A binder for this site on bacterial 50S ribosomal protein L17 had to deal with mixed chemistry: leucine and isoleucine side chains lay among lysines, arginines and glutamates, beside a loop with exposed backbone. Covering such a surface displaces water from nonpolar and polar groups alike, and the polar ones then need new partners.

The target sequence: MRHRVSGYKLGRKTGSRKALYRILLNECIKRGKIRTTMSKAKAVQPKLEKLITLGRKGSVNDKRKAYSIVNNTEITNELFNVVSKRFETRDSGFTRITKLGYRKGDSSHMVELSIIDDITTESTENENEDE

The starting design, a 117-residue nanobody: EVQLVESGGGLVQPGGSLTLSCAASGFTVSDYLMAWYRQAPGKKRELVAFIYGDDDTMYMDSVKGRFTISRDNAKNSVYLQMNSLRAEDTAVYYCAAYSDDDPGPSWGQGTLVTVSS

Predicted starting complex, target first:
Amino acid sequence: MRHRVSGYKLGRKTGSRKALYRILLNECIKRGKIRTTMSKAKAVQPKLEKLITLGRKGSVNDKRKAYSIVNNTEITNELFNVVSKRFETRDSGFTRITKLGYRKGDSSHMVELSIIDDITTESTENENEDE
Amino acid sequence: EVQLVESGGGLVQPGGSLTLSCAASGFTVSDYLMAWYRQAPGKKRELVAFIYGDDDTMYMDSVKGRFTISRDNAKNSVYLQMNSLRAEDTAVYYCAAYSDDDPGPSWGQGTLVTVSS
């Protein structure tokens, strides 16, 4: 697939899109969630799932590959030492997209892309408990 | 050579407003993702906002509704309008430009914003 030849100029078009996704990935790993458009969240979600899978594997090669995607040592360490440790018994389904409604200016469908970290809270809210 | 020069920082009281400017040379701002980052003393540099493509923007939650990123293609410049400033907004603010030839951004030297009574 020739992703670098689409659009206006070869050297610039893919870099801006790569930068966008890298920023979204870094912020989601750093903060646990980001708010963005549905289309951007859907583009980023599989990359984020791949990163979490690399962190679960934990090898030096896996860490290098994750670093090449996020280009940030602190984000890579957070992914490997903290975030991925949540999923040692789970093989997939590490993230969630939650609908937030539409942005007024351009009617974009806004969502929250989050890394799952509280499965008990989901069950509790479903039970209509007194907690 | 790619250069980014920030300006407009200063001392402002809580609730005040300030406009930061980033003048770019060596590239066209409309062709790249342009971002503002900030770094408080002893803290890590963090994203504030970015602008990309056809005025696509994103803001961190703590500044959403208070800050507005924009660009002026005729002046090849990017701006950050900061309203309702708070003490926690005190930081050095950096302009960043992302290209497809570099894995990381090009940075300006920064401009200091101090929000204090």

All structures and binding effects described here were computed, and none was measured. Residues are numbered sequentially along each chain, without an antibody numbering scheme.

In the starting model, the binder's L33, F50, Y52 and Y98 lay along the target's S16 to L24 stretch. The binder's K44, E46 and D56 formed salt bridges with target E74, R31 and K40, respectively. Each step was made on the best design so far and compared with it.

The first step was L33G, in CDR1, and given this swap the model expected greatly diminished binding. The leucine had rested against target L20 and I23; with glycine, the binder could not be placed reliably. Glycine removes the nonpolar side chain and loosens the backbone, and either effect could have been responsible. L33 stayed.

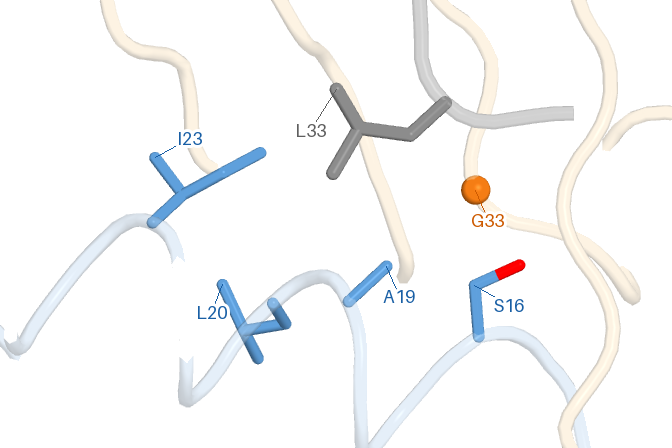
L33G near target S16, A19, L20 and I23, with the old side chain in gray, the new one in orange and target residues in blue. Throughout, dashed lines are the polar contacts of just the one model drawn; the text goes by what most predictions agree on, which may be fewer bonds.

The paired swaps L33F and D100S hurt predicted binding badly. Besides the leucine's packing, they put at stake the hydrogen bond from CDR3's D100 to the backbone of target R12 and its contact with G15. No dependable pose emerged. Phenylalanine may have been too bulky, or serine a poor partner for the loop, but the two could not be separated. Neither was kept.

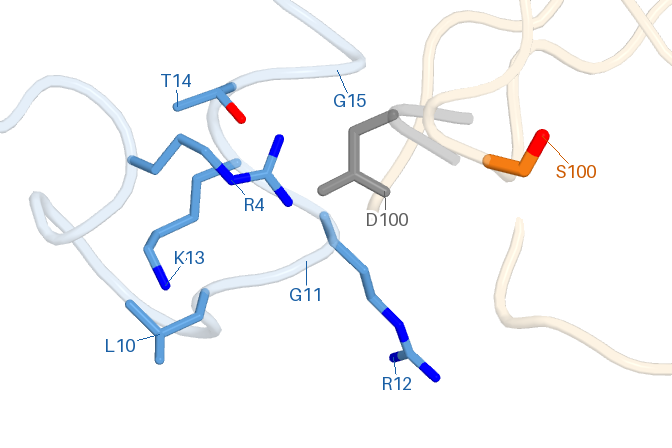
D100S, overlaid on the earlier design's pose, beside target R4 and L10 through G15.

From what the model said, Y98D with D100E likely diminished binding. Y98, in CDR3, had covered target A19 and I23, and the variant's position on the target was uncertain. Aspartate would suit that nonpolar patch poorly, while glutamate might overreach the backbone that D100 had met. Either could have contributed, and the starting design stood.

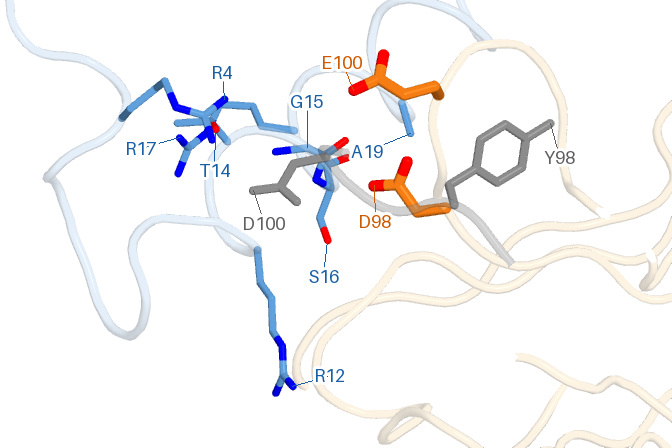
Y98D and D100E, overlaid on the earlier design's pose, near target R12, G15, S16 and A19.

With M58Y in CDR2 and G104D in CDR3, the binder likely ranked above the best design so far in predicted binding. The methionine had touched target L24 and I34, whereas the tyrosine, in a shifted pose, leaned on L24. G104 had only grazed target N71, but aspartate hydrogen-bonded to it, and the binder's P103 now packed there too. A carboxylate is a good acceptor for an asparagine amide, though this step isolated neither swap. Both were carried forward.

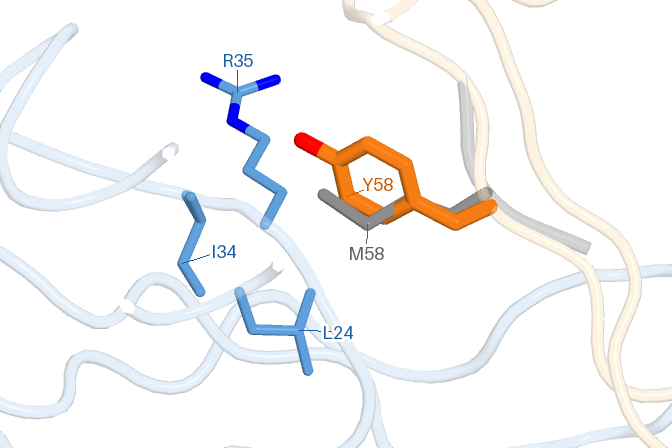
M58Y beside target L24, I34 and R35.

When S30L and Y58I were made together, predicted binding went down sharply. S30, in CDR1, had held no lasting contact, Y58 had lain against target L24, and the variant gave no trustworthy complex. That made the exchange of a flat ring for a branched side chain the likelier cause, without clearing the new leucine. Both were dropped.

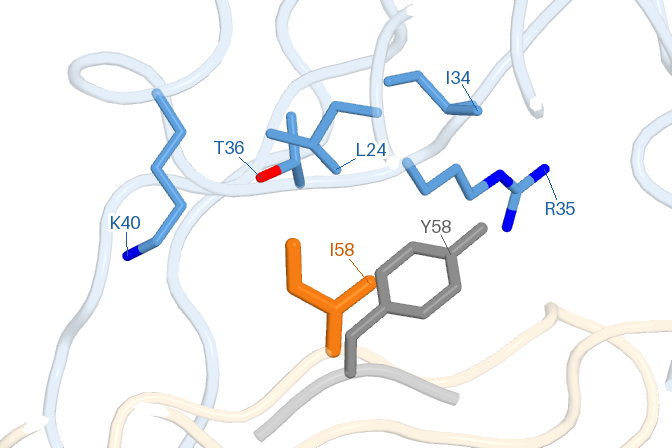
Y58I with target L24, I34, R35, T36 and K40.

Given F50S, the model expected much weaker binding. This CDR2 phenylalanine had spanned target L20, I23 and L24, neighbors on one face of a helix, and without it the binder found no convincing position. A small polar serine presumably could not cover that nonpolar face. F50 was retained.

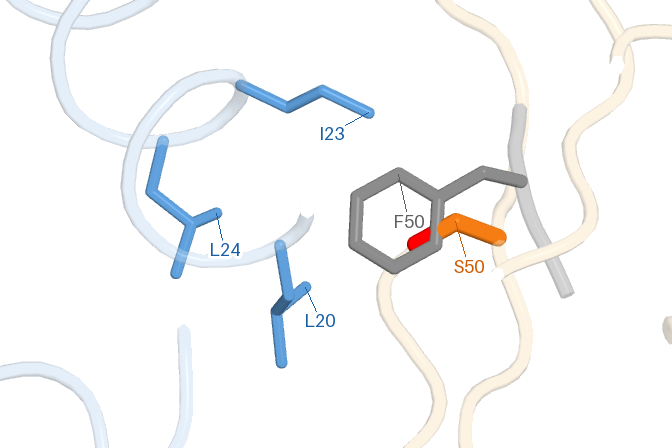
F50S facing target L20, I23 and L24.

The Y32V swap, in CDR1, was roughly neutral for predicted binding. Although Y32 had met target R12 in the starting design, by now it only brushed S16, and valine did the same. The ring apparently contributed little in this pose. With nothing gained, the tyrosine remained.

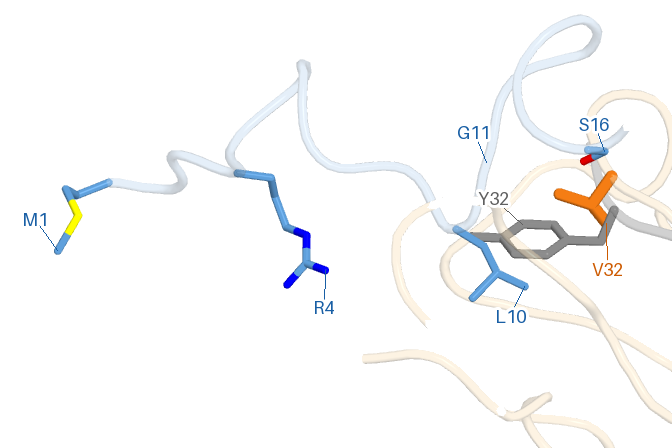
Y32V near target M1, R4, L10, G11 and S16.

According to the model, Y52D in CDR2 likely enhanced binding. The tyrosine had lain against target S16 and L20. Aspartate still touched L20 and added a salt bridge to target K40, which the binder's D54 now joined as well. Elsewhere, binder D100 gained a hydrogen bond to the backbone of target R17, while binder D31 lost its backbone bond to S16 and D56 came near the like-charged target D106. Position 52 sat where the nonpolar patch met a lysine, so trading some packing for a polar interaction plausibly suited it. D52 was carried forward.

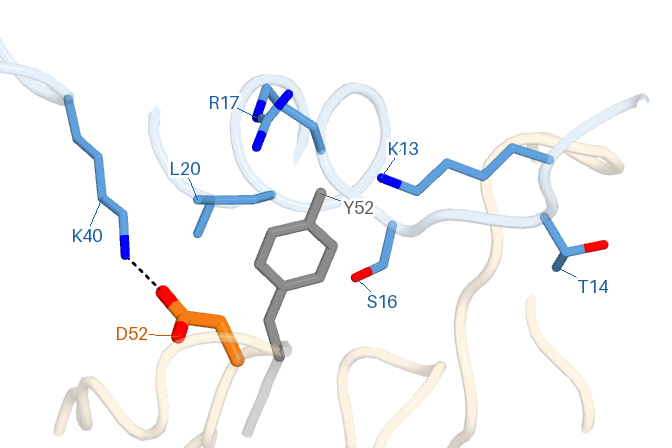
Y52D among target S16, R17, L20 and K40.

With Y98F, the binder was predicted to rank alongside the best design so far. Phenylalanine kept the contact with target I23 but gave up the one with A19. Neither the hydroxyl nor that extra contact seemed to matter much, and Y98 was left in place.

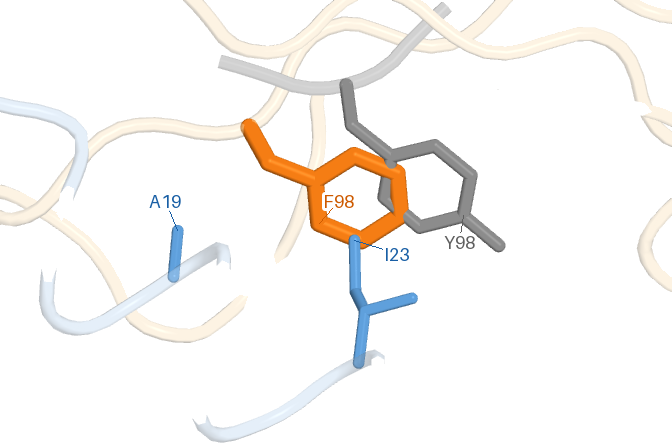
Y98F beside target A19 and I23.

When D56E was made in CDR2, predicted binding fell steeply. The aspartate had formed salt bridges with target K40 and R103, and glutamate kept both, even adding packing against K40. However, the pose moved: binder D54 lost its bridge to K40, and D100 lost both its packing and its backbone hydrogen bond with target G15. A new bond from the backbone of Y98 to target S16 evidently did not compensate. One extra methylene may have preserved the local charge pairs at the price of displacing the rest of the interface. D56 stayed.

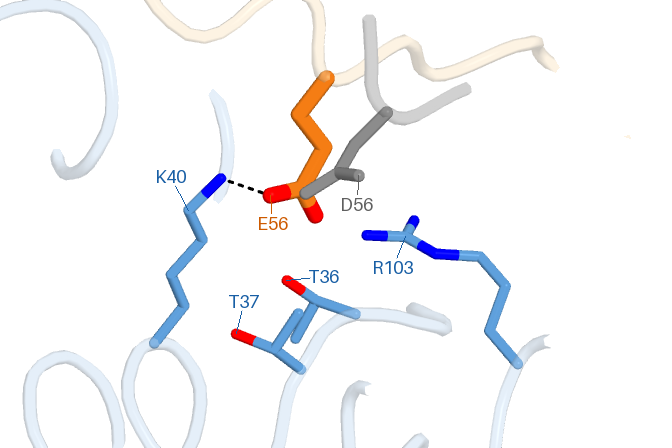
D56E with target T36, T37, K40 and R103.

Given S99D, in CDR3, the model expected diminished binding. Serine had made only glancing contact with target G15 and A19, and aspartate did no more with G15 and S16. New contacts appeared elsewhere, including hydrogen bonds from the binder's L33 backbone to target S16 and from T57 to target R103. Against these, D54 let go of target K40, and P103 lost its packing and D104 its hydrogen bond at target N71. A charge without a partner, next to the acidic D100, may have unsettled CDR3. The swap was discarded.

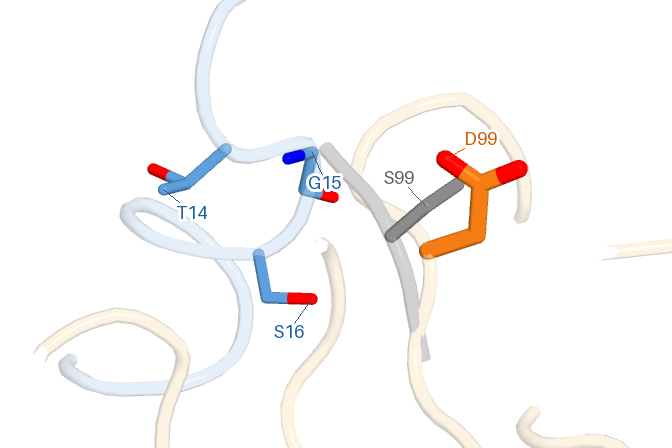
S99D near target T14, G15 and S16.

The D52G swap hurt predicted binding. Aspartate had touched target L20 and paired with K40, whereas glycine had no persistent partner. CDR1 picked up contacts with target L10 and K13, but binder D100 lost its backbone hydrogen bond to target G15. This suggested that Y52D had done more than remove a bulky ring, and that the position benefited from a side chain that engaged the target. D52 was kept.

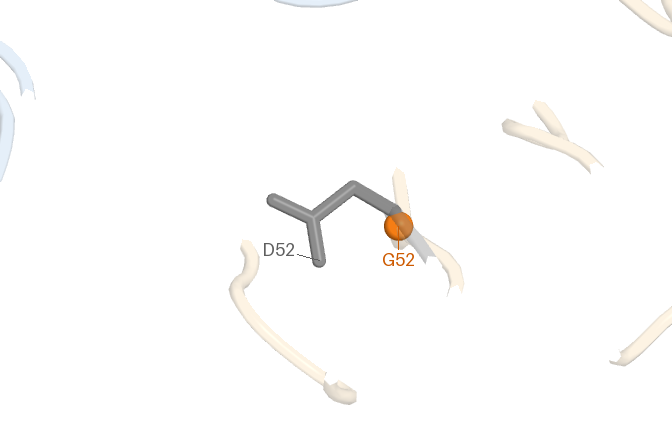
D52G, with the earlier binder overlaid on the new pose and no target residue close enough to be drawn.

From what the model said, S99H with P105G, both in CDR3, likely enhanced binding. Histidine settled against target G15, which serine had only skimmed, while position 105 had no regular contact as either proline or glycine. The gain came even though binder Y98 no longer packed against target A19 and I23. A ring can lie close to a glycine's exposed backbone, and removing a proline may have let CDR3 adjust, but the credit could not be divided. Both swaps were carried forward.

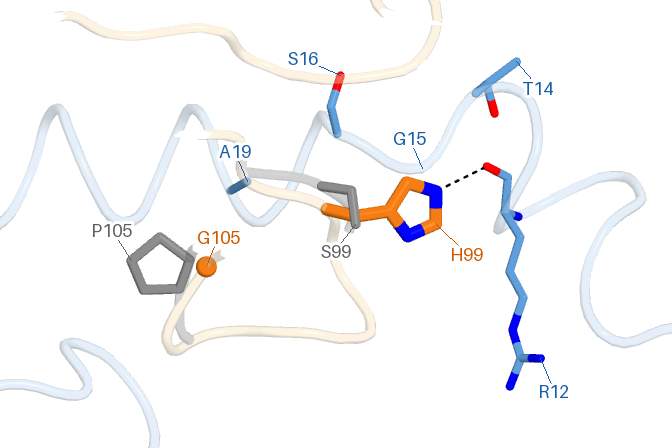
S99H and P105G with target R12, T14, G15, S16 and A19.

With Y58M, a return to the starting residue, the binder was predicted to rank below the best design so far. By this stage the tyrosine rested on target I34. Methionine touched both I34 and E27, and at target I23 the binder's Y98 regained contact while L47 lost it. These contacts did not readily explain the decline. Still, the single swap showed that the model preferred tyrosine to methionine in this background, and Y58 remained.

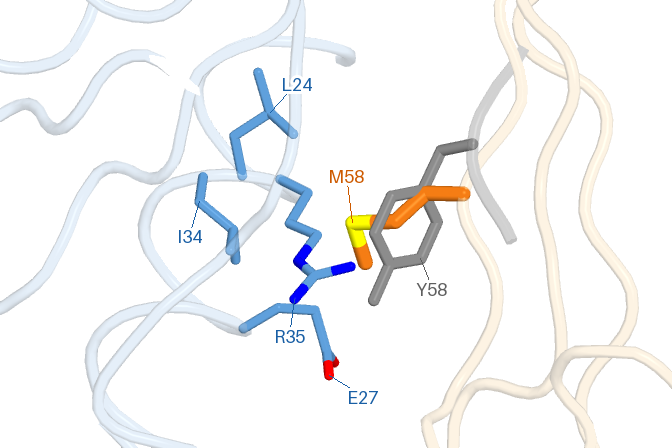
Y58M beside target L24, E27, I34 and R35.

When Y58W was made, predicted binding went up. Tryptophan kept the packing on target I34 and added a hydrogen bond to the backbone of R35, and the binder's K64 no longer sat close to that arginine's positive charge. An indole offers a broad nonpolar face together with an NH donor, which plausibly suited a strand presenting both an isoleucine and accessible backbone. A preference for a flat ring also fitted the poorer results with methionine and, less conclusively, isoleucine. W58 was carried forward.

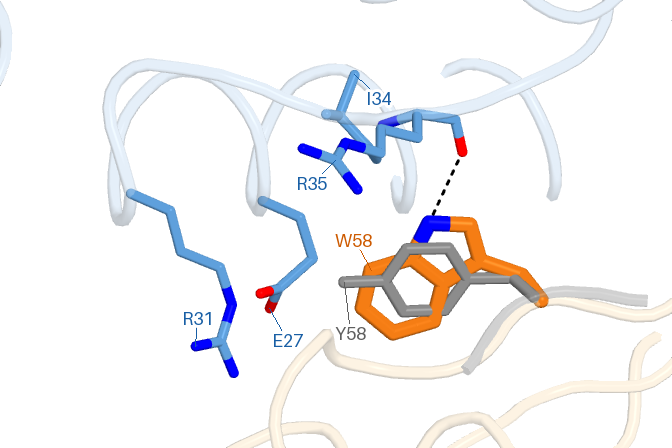
Y58W beside target E27, R31, I34 and R35.

Given H99T and D102Y together, the model expected weaker binding. The histidine had by now been both lying against target G15 and hydrogen-bonding to its backbone, while threonine scarcely reached it. CDR3 position 102 had no stable contact before or after. Binder D31 gained a salt bridge to target K13, but L33 and L47 came off target I23, and D100 lost its backbone bond to G15. Losing the histidine was the more direct explanation, although an indirect effect of the tyrosine could not be excluded. Neither swap was kept.

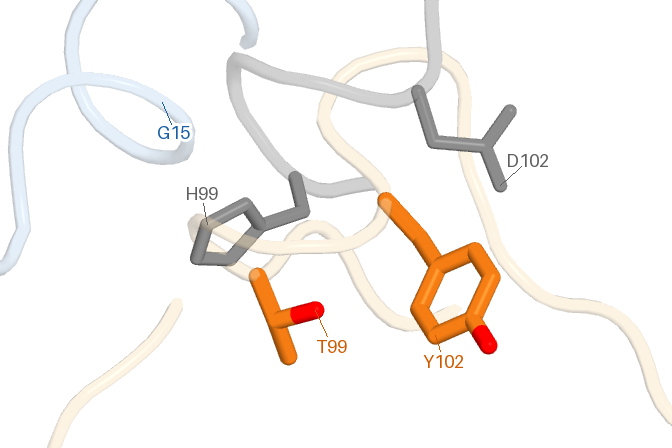
H99T and D102Y with target G15.

The D52H swap was about neutral for predicted binding. The salt bridge to target K40 disappeared, and histidine instead packed against target S16 and L20 and hydrogen-bonded to both the side chain and backbone of S16. A negative charge therefore did not seem essential. Aspartate and histidine each found a polar partner, which tyrosine and glycine had not, and that may have been what the position rewarded. D52 stayed.

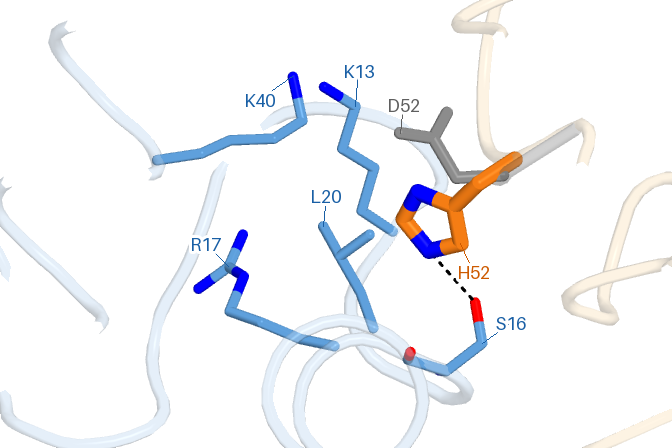
D52H among target K13, S16, R17, L20 and K40.

The best design overall was the one that emerged from the Y58W step. It differed from the start by Y52D, M58W, S99H, G104D and P105G, ranked far above it in predicted binding, and had a confidently modelled interface.

The final sequence: EVQLVESGGGLVQPGGSLTLSCAASGFTVSDYLMAWYRQAPGKKRELVAFIDGDDDTWYMDSVKGRFTISRDNAKNSVYLQMNSLRAEDTAVYYCAAYHDDDPDGSWGQGTLVTVSS

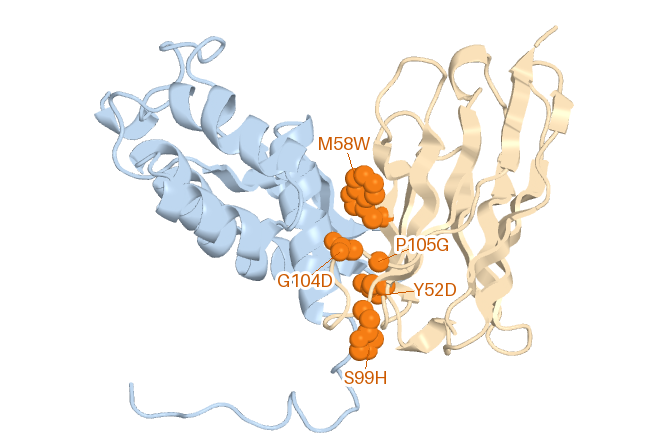
The whole final complex, with the target in pale blue, the binder in pale orange and the side chains that differ from the start as orange spheres.

Taken together, the predictions favored a nonpolar center with closely fitted polar contacts around it. Binder L33 and F50 covered the target's L20, I23 and L24 patch, and position 58 did best with a large aromatic side chain that could rest on target I34 and bond to the R35 backbone. Position 56 favored the short aspartate facing target K40 and R103, while position 52 accepted aspartate or histidine. In CDR3, H99 and D100 held the target backbone from G15 to A19, and P103 and D104 met target N71, though the individual contributions of these residues were not isolated. Framework contacts, including K44 with target E74 and E46 with target R31, were present at both start and finish but went untested.

The model tolerated valine at binder position 32 and phenylalanine at 98. It argued against stripping the side chains at 33, 50 or 52, giving up the ring at 58, placing aspartate at 99, or lengthening D56 to glutamate, even with its salt bridges intact.